# A minibinder against a bacterial exonuclease domain-containing protein

Our starting design was a helical minibinder of 75 residues, modelled with its first and fourth helices against a bacterial exonuclease domain-containing protein. Every structure and binding outcome here was predicted, with no experimental measurement behind it.

The target sequence: MIKIGGQASVAIPTIIDVEASGFGSLSYPIEVGVINRSGNRFCSLIKPQSDWTHWDAQAESLHGISRQLLAEKGLSAQLVCQQLNQFLMGQVVYSDGWVVDDTWLIRLFDAAKVTKQFHVSSLEMILNETQMSLWHLTKDRLFQQMKEPRHRASSDAALIQNTFVTTQKICIENAKQSKVT

The starting binder: MTKREAGEAVVKEIIAEFESIDVPPTPENYDELIRLARERLPDKLEALREAGLTEEEIAEYMLVAFRYVKMQSRR

Predicted starting complex, target first:
């Protein structure tokens, strides 16, 4: 069987997650969160550009981030991108919602005029078939066990990472059962 | 453009083109998955070869694309 990348991430992947003003071509990123393989996190709200005016009230009800909070606590796009580069330099990082997250990150780095110095790839690149079949059930179970008070981007990233690790453990146990036959 | 960027760009095109698939996205079904990709996006496999990807790398990107389609993408 052929394996893309040969040099896949270590057993514990670095995960990135992005919250946005809503959905669609006018949407923009409002929060980014990451968790690396050591469990260290970075999370930041992003102050909108002056021409970033899209706002979906239903999206706000889900992520809980108001426009006022972005204005008061958001970091400039430039500072966020510089800190992301510093945190993620040279890495391949993985996203559960890759198509939209990658697009929002491209928009963020373009607005900041900062060259992205890490690569964002799809989580499906590193899942095997067993992990894919178990993914949603396992993620839902782990979500019910979360102690964190809010759905911050870094909390969502941590949930995704934990789902990867948990489904991988099940995969390893299944391989042991096959060899016992 | 790197080989990874080229492969991922074609993956995104497949994700955008397919609403669903009936063929299980497994290695044993690779020939059928390639046939589906060629039918909808006829020059994209040649573009990957021009970017320097091996047949093995192309096969794995195609599997990822169709796994994404089955698992997450609605269109």
């Amino acid at each position: 069987m052929i394996k893309i990348g040969g040099q896949a991430s270590v057993a514990i992947p670095t995960i990135i997650d992005v919250e946005a003003s809503g959905f669609g071509s006018l949407s923009y990123p409002i929060e980014v969160g990451v968790i690396n393989r050591s469990g260290n996190r970075f999370c930041s709200l992003i102050k909108p550009q002056s021409d970033w005016t899209h706002w979906d009230a239903q999206a706000e009800s889900l992520h809980g981030i108001s426009r006022q909070l972005l204005a008061e606590k958001g970091l400039s796009a430039q500072l966020v991108c510089q800190q992301l580069n510093q945190f993620l330099m040279g890495q391949v990082v993985y996203s559960d919602g890759w198509v939209v997250d990658d697009t929002w990150l491209i928009r963020l780095f373009d607005a900041a005029k900062v060259t992205k110095q890490f690569h964002v790839s799809s989580l499906e690149m590193i899942l095997n078939e067993t992990q894919m079949s178990l993914w949603h059930l396992t993620k839902d179970r782990l979500f019910q066990q979360m102690k964190e008070p809010r759905h911050r981007a870094s909390s969502d990233a941590a949930l995704i990472q934990n789902t990867f690790v948990t489904t991988q453990k099940i995969c390893i146990e299944n391989a042991k059962q096959s060899k016992v036959t | 453009m790197t080989k990874r960027e080229a492969g991922e760009a074609v993956v995104k095109e497949i994700i955008a083109e397919f609403e669903s698939i009936d063929v299980p996205p497994t290695p044993e079904n690779y020939d059928e998955l390639i046939r589906l990709a060629r039918e909808r996006l006829p020059d994209k496999l040649e573009a990957l070869r021009e970017a320097g990807l091996t047949e093995e790398e192309i096969a794995e990107y195609m599997l990822v694309a169709f796994r994404y389609v089955k698992m997450q993408s609605r269109r």

On the binder's helix 1, Glu8, Val11 and Lys12 gathered around target Trp98, and Ile15 rested against target Val99. Binder Lys12 also formed a salt bridge with target Asp102. On helix 4, Val64, Tyr68 and Met71 surrounded target Glu124, while Arg67 paired with target Glu129.

## Helix 2 and the centre of the interface

The first candidate carried p.Glu32Arg, and after this substitution the binder was predicted to bind far more tightly. Position 32, on helix 2, made no lasting contact with the target as either residue, and binder Thr26 lost its contact with target Glu129. Reversing the charge may have altered long-range electrostatics or the binder's own fold, but the contacts did not explain the gain. Arg32 was carried forward.

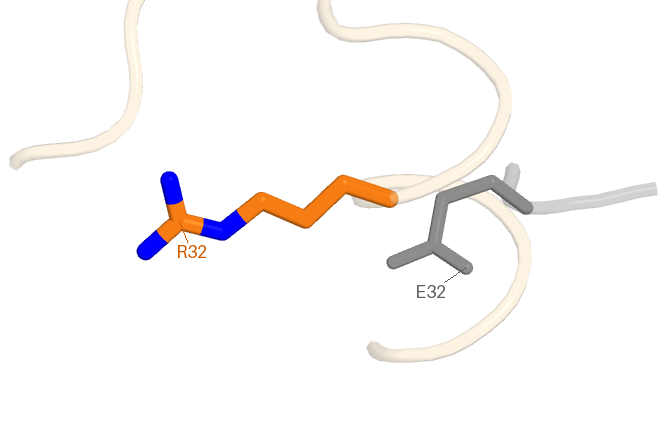
The substitution p.Glu32Arg, with the old side chain gray and the new one orange; target residues, blue in close-ups, were too distant to draw here. Each close-up shows one of several predicted models, with close polar atoms joined by dashes; the text follows the consensus of the predictions, so the two can differ.

In terms of predicted binding, p.Ile15Leu with p.Tyr68Ala was a large step backward from the best design so far. Binder Ile15 had touched target Val99. Binder Tyr68 had lain against target Gly97, Trp98, Val99 and Glu124, hydrogen bonding to the backbone of Trp98 and Val99. The candidate could not be placed reliably on the target. Alanine has neither ring nor hydroxyl, which made it the likelier cause, although the leucine may have contributed.

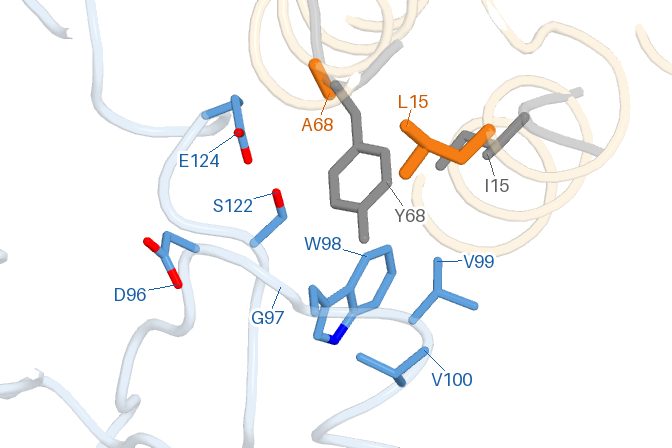
The substitutions p.Tyr68Ala and p.Ile15Leu, with target Gly97, Trp98, Val99 and Glu124.

## Helix 4 and its neighbours, facing target Met125 and Glu129

For p.Glu60Phe, computed binding was much lower. Binder Glu60, on helix 4, had no regular partner on the target, and the candidate found no dependable binding arrangement. The contacts therefore left unexplained why trading a charge for an aromatic ring cost so much.

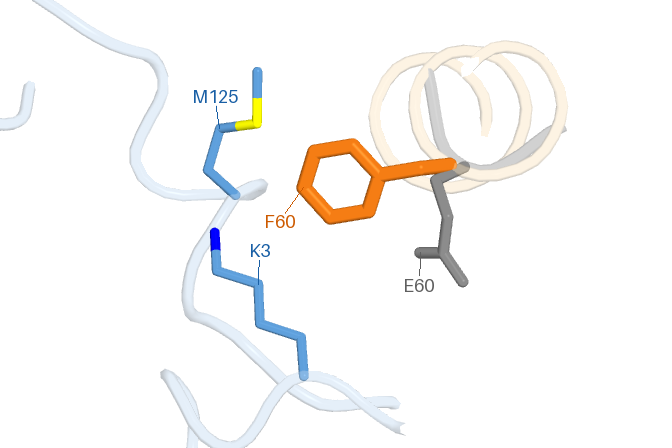
The substitution p.Glu60Phe, laid onto the earlier design's pose, with target Lys3 and Met125.

Predicted binding with p.Pro27Arg and p.Arg67Tyr worsened sharply. Binder Pro27, on helix 2, had touched target Glu129, while binder Arg67 had formed a salt bridge with that glutamate and leaned against target Glu124 and Met132. The new complex was too uncertain to interpret. Losing the charge pair, adding a bulky ring or removing proline's rigidity could each have been responsible.

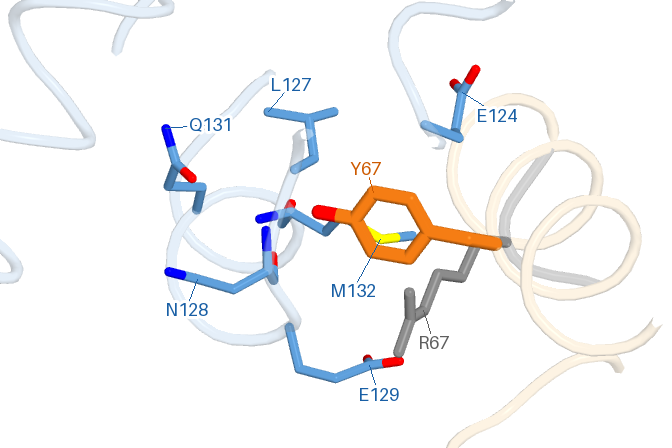
The substitution p.Arg67Tyr, laid onto the earlier design's pose, with target Glu124, Glu129 and Met132.

What was modelled next was p.Glu60Phe with p.Leu63Lys, and the pair appeared to enhance binding. Neither of the old helix 4 residues had engaged the target consistently. Now Phe60 lay against target Met125, a natural partner for an aromatic ring, and Lys63 just reached the acidic target Glu129. Recall that Phe60 alone had fared badly. Adding Lys63 reversed that result, perhaps by helping to orient the helix, although the lysine was never tried by itself. Both substitutions were kept.

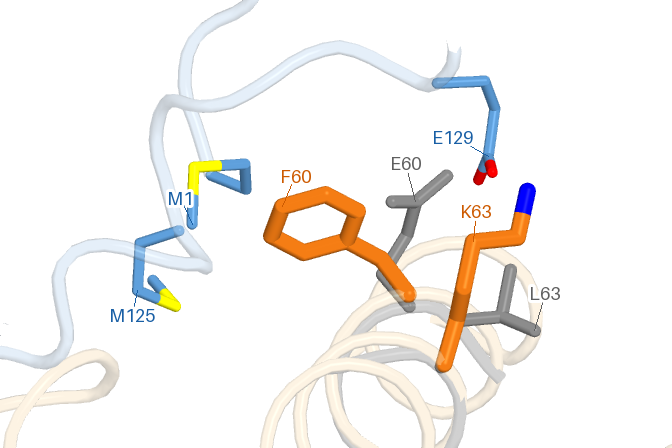
The substitutions p.Glu60Phe and p.Leu63Lys, with target Met1, Met125 and Glu129.

Here is what p.Phe60Leu with p.Val64Asn did to this new best design: it lowered predicted affinity. Leu60 did not keep the ring's contact with target Met125, and Asn64 still touched Met125 but lost valine's contact with target Glu124. Other contacts shifted too: binder Tyr61 left Met125, Glu8 lost a hydrogen bond to target Ser121, and Lys12 gained one to target Thr103. Poorer hydrophobic cover for the methionine was a plausible cause, though neither substitution could be singled out.

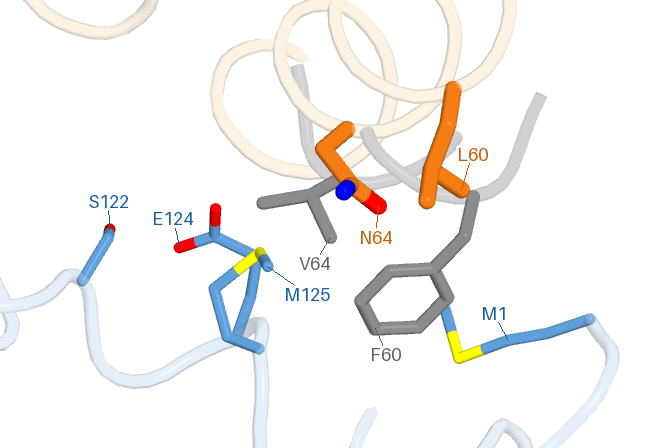
The substitutions p.Val64Asn and p.Phe60Leu, with target Ser122, Glu124 and Met125.

## The ends of helices 1 and 4

After p.Glu5Thr and p.Met71Thr, the binder was expected to bind far more loosely. Binder Glu5, on helix 1, had no persistent target contact. Binder Met71, however, had nestled among target Glu124, Met132, Trp135 and His136, with its backbone hydrogen bonded to His136. No trustworthy complex emerged. A short, branched threonine probably could not fill methionine's place, although the change at position 5 could not be excluded as a cause.

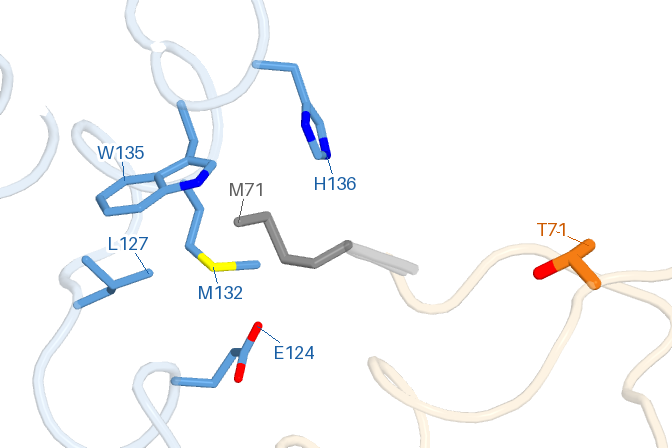
The substitution p.Met71Thr, laid onto the earlier design's pose, with target Glu124, Met132, Trp135 and His136.

In terms of computed binding, p.Gln72Tyr was a large step backward. Binder Gln72, late in helix 4, had hydrogen bonded to the backbone of target Asp96. Tyrosine kept that bond, pressed against Asp96 and added a hydrogen bond to target Glu124. Notice that the extra contacts neither improved the design nor explained the loss. Fitting a large ring beside those acidic residues may have carried a hidden cost.

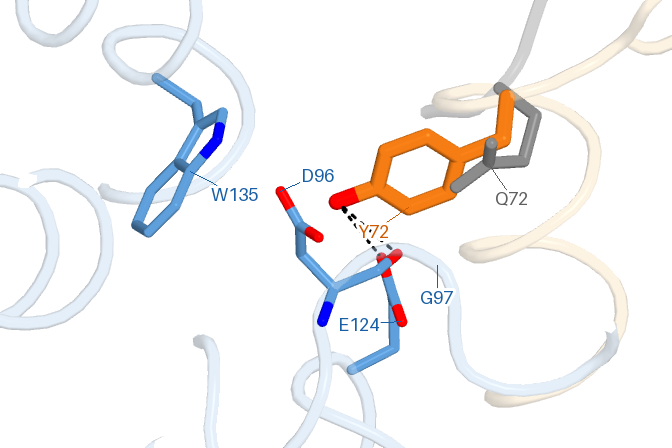
The substitution p.Gln72Tyr, with target Asp96, Gly97, Glu124 and Trp135.

For p.Glu57Tyr, predicted binding was much lower. Neither side chain at this helix 4 position maintained contact with the target, so the interface offered no explanation. One possibility was that glutamate's charge or its preference for helices supported the binder indirectly.

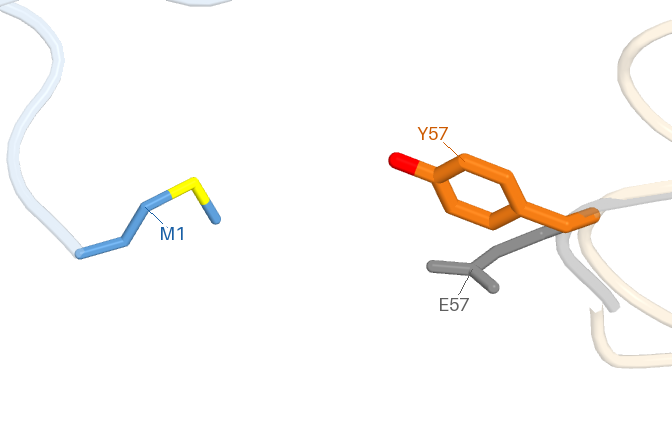
The substitution p.Glu57Tyr, with target Met1.

Modelled binding with p.Arg4Trp and p.Arg75Tyr held about level. On helix 1, Arg4 had only grazed target Val92, whereas Trp4 settled against Val92 and target His119. At the binder's tail, Arg75 had brushed target His136, and Tyr75 found no lasting partner. The changes may have cancelled, or both may have mattered little. Neither was retained.

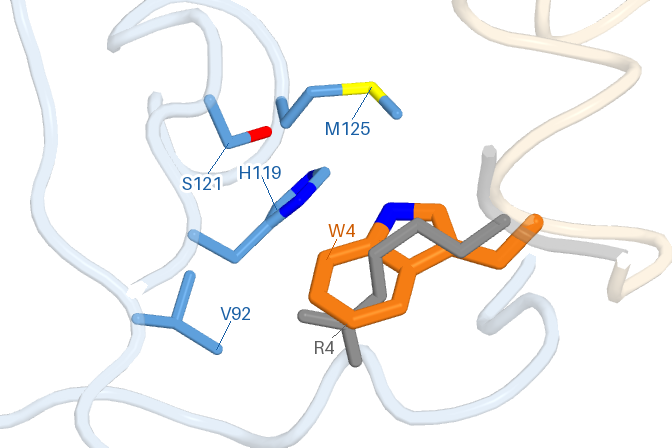
The substitution p.Arg4Trp, with target Val92, His119, Ser121 and Met125.

## Helix 4 along target Met132 and His136

The next candidate modelled was p.Met71Gln, and it appeared to impair binding. Glutamine preserved the contacts with target Glu124 and Met132 and the backbone hydrogen bond to target His136, but it no longer nestled against the rings of Trp135 and His136. Because glutamine is close to methionine in length, this single substitution suggested that the site favored a nonpolar side chain as well as reach.

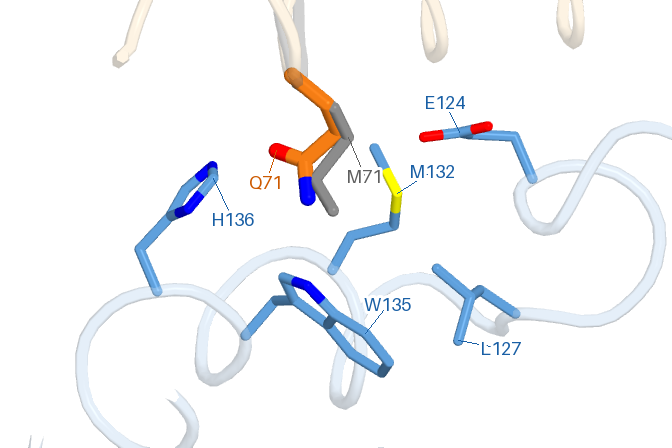
The substitution p.Met71Gln, with target Glu124, Met132, Trp135 and His136.

Here is what p.Arg67Asn with p.Arg74Gln did: it raised predicted affinity. Binder Asn67 stayed against target Glu124 and Met132, but gave up arginine's salt bridge to target Glu129 and its hydrogen bonds to the backbone of target Glu124 and Leu127. Binder Gln74 touched target His136, as Arg74 had. Meanwhile, binder Lys63 took over the salt bridge with Glu129, and binder Arg75 gained a hydrogen bond to the backbone of target Asp96. Thinning out the positive charges on helix 4 may have let those remaining pair more favorably. The credit could not be divided, and both substitutions were carried forward.

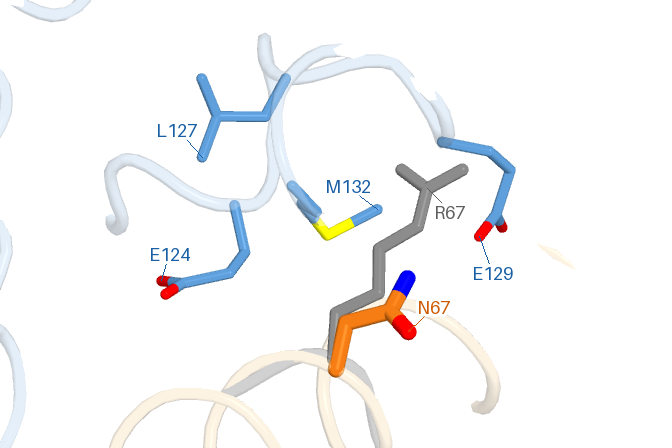
The substitution p.Arg67Asn, with target Glu124, Leu127, Glu129 and Met132.

## Around target His119 and Trp98

After p.Arg4Met, the binder was predicted to bind about as before. Binder Arg4 had skimmed target Val92 and His119, and methionine made firmer contact with His119. As with tryptophan earlier, closer contact at this edge brought no evident benefit, and the best design so far kept its arginine.

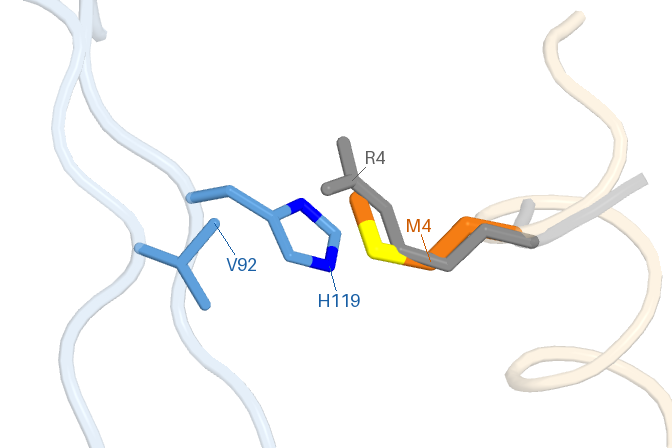
The substitution p.Arg4Met, with target Val92 and His119.

In terms of expected binding, p.Glu8Trp was a major setback. Binder Glu8, on helix 1, had lain against target Trp98 and hydrogen bonded to target Ser121. With tryptophan there, the binder had no convincing placement. The large ring probably crowded the site while removing the carboxylate that accepted the hydrogen bond.

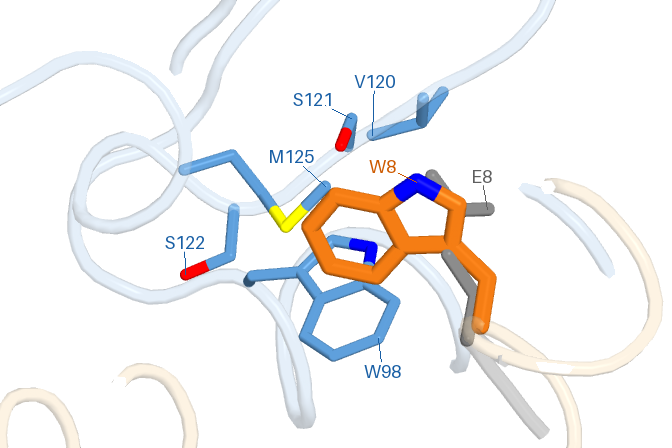
The substitution p.Glu8Trp, laid onto the earlier design's pose, with target Trp98, Ser121 and Met125.

For p.Glu5Gln with p.Tyr68Glu, computed binding was far lower. Binder Glu5 had made only glancing contact with target His119, whereas Tyr68 had fitted against target Gly97, Trp98, Val99 and Glu124, with hydrogen bonds to the backbone there. How this candidate would sit remained unresolved. Glutamate removed the ring and would have brought a negative charge near target Glu124, a plausible penalty. Both candidates lacking Tyr68 thus fared badly, though each carried another substitution.

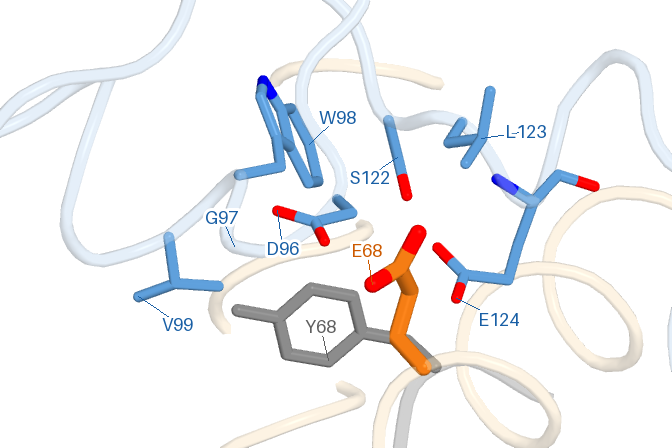
The substitution p.Tyr68Glu, laid onto the earlier design's pose, with target Asp96, Trp98, Val99 and Glu124.

## The whole interface

The best design overall combined p.Glu32Arg, p.Glu60Phe, p.Leu63Lys, p.Arg67Asn and p.Arg74Gln. It was predicted to bind far better than the starting design, and its interface was modelled with confidence.

Its sequence: MTKREAGEAVVKEIIAEFESIDVPPTPENYDRLIRLARERLPDKLEALREAGLTEEEIAFYMKVAFNYVKMQSQR

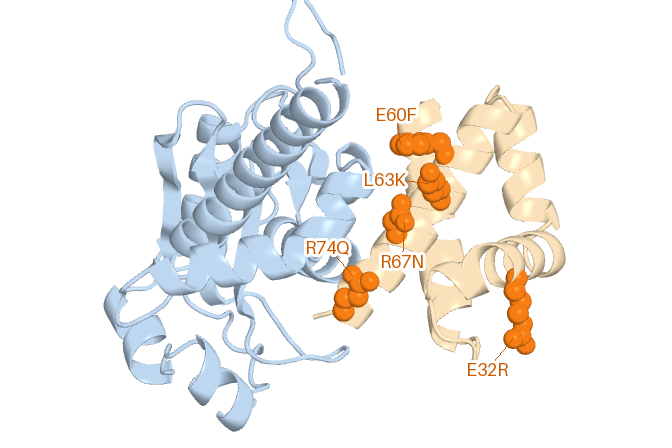
The final complex, with the target pale blue, the binder pale orange and the side chains that differ from the start as orange spheres.

So what did this target want from a binder? At the centre, the predictions favored tyrosine at binder position 68, offering a ring and hydrogen bonds to target Trp98 and Val99, and a long nonpolar side chain at 71, reaching target Trp135 and His136. On helix 1, they favored glutamate at 8 beside target Ser121. Binder Val11, Lys12 and Ile15 completed the patch around target Trp98, but were never tested individually.

Along helix 4, the predictions favored covering target Met125 with binder Val64 and Phe60, the latter only when accompanied by Lys63, whose charge complemented target Glu129. Neutral, polar residues at binder positions 67 and 74 did well as a pair. Away from direct contact, arginine was preferred at 32 and glutamate at 57, for reasons that remained unclear, while position 4 tolerated change without gain.

The predictions argued against bulky aromatics at binder positions 8, 57 and 72, against polar replacements at 71 and, less directly, against small or acidic residues at 68.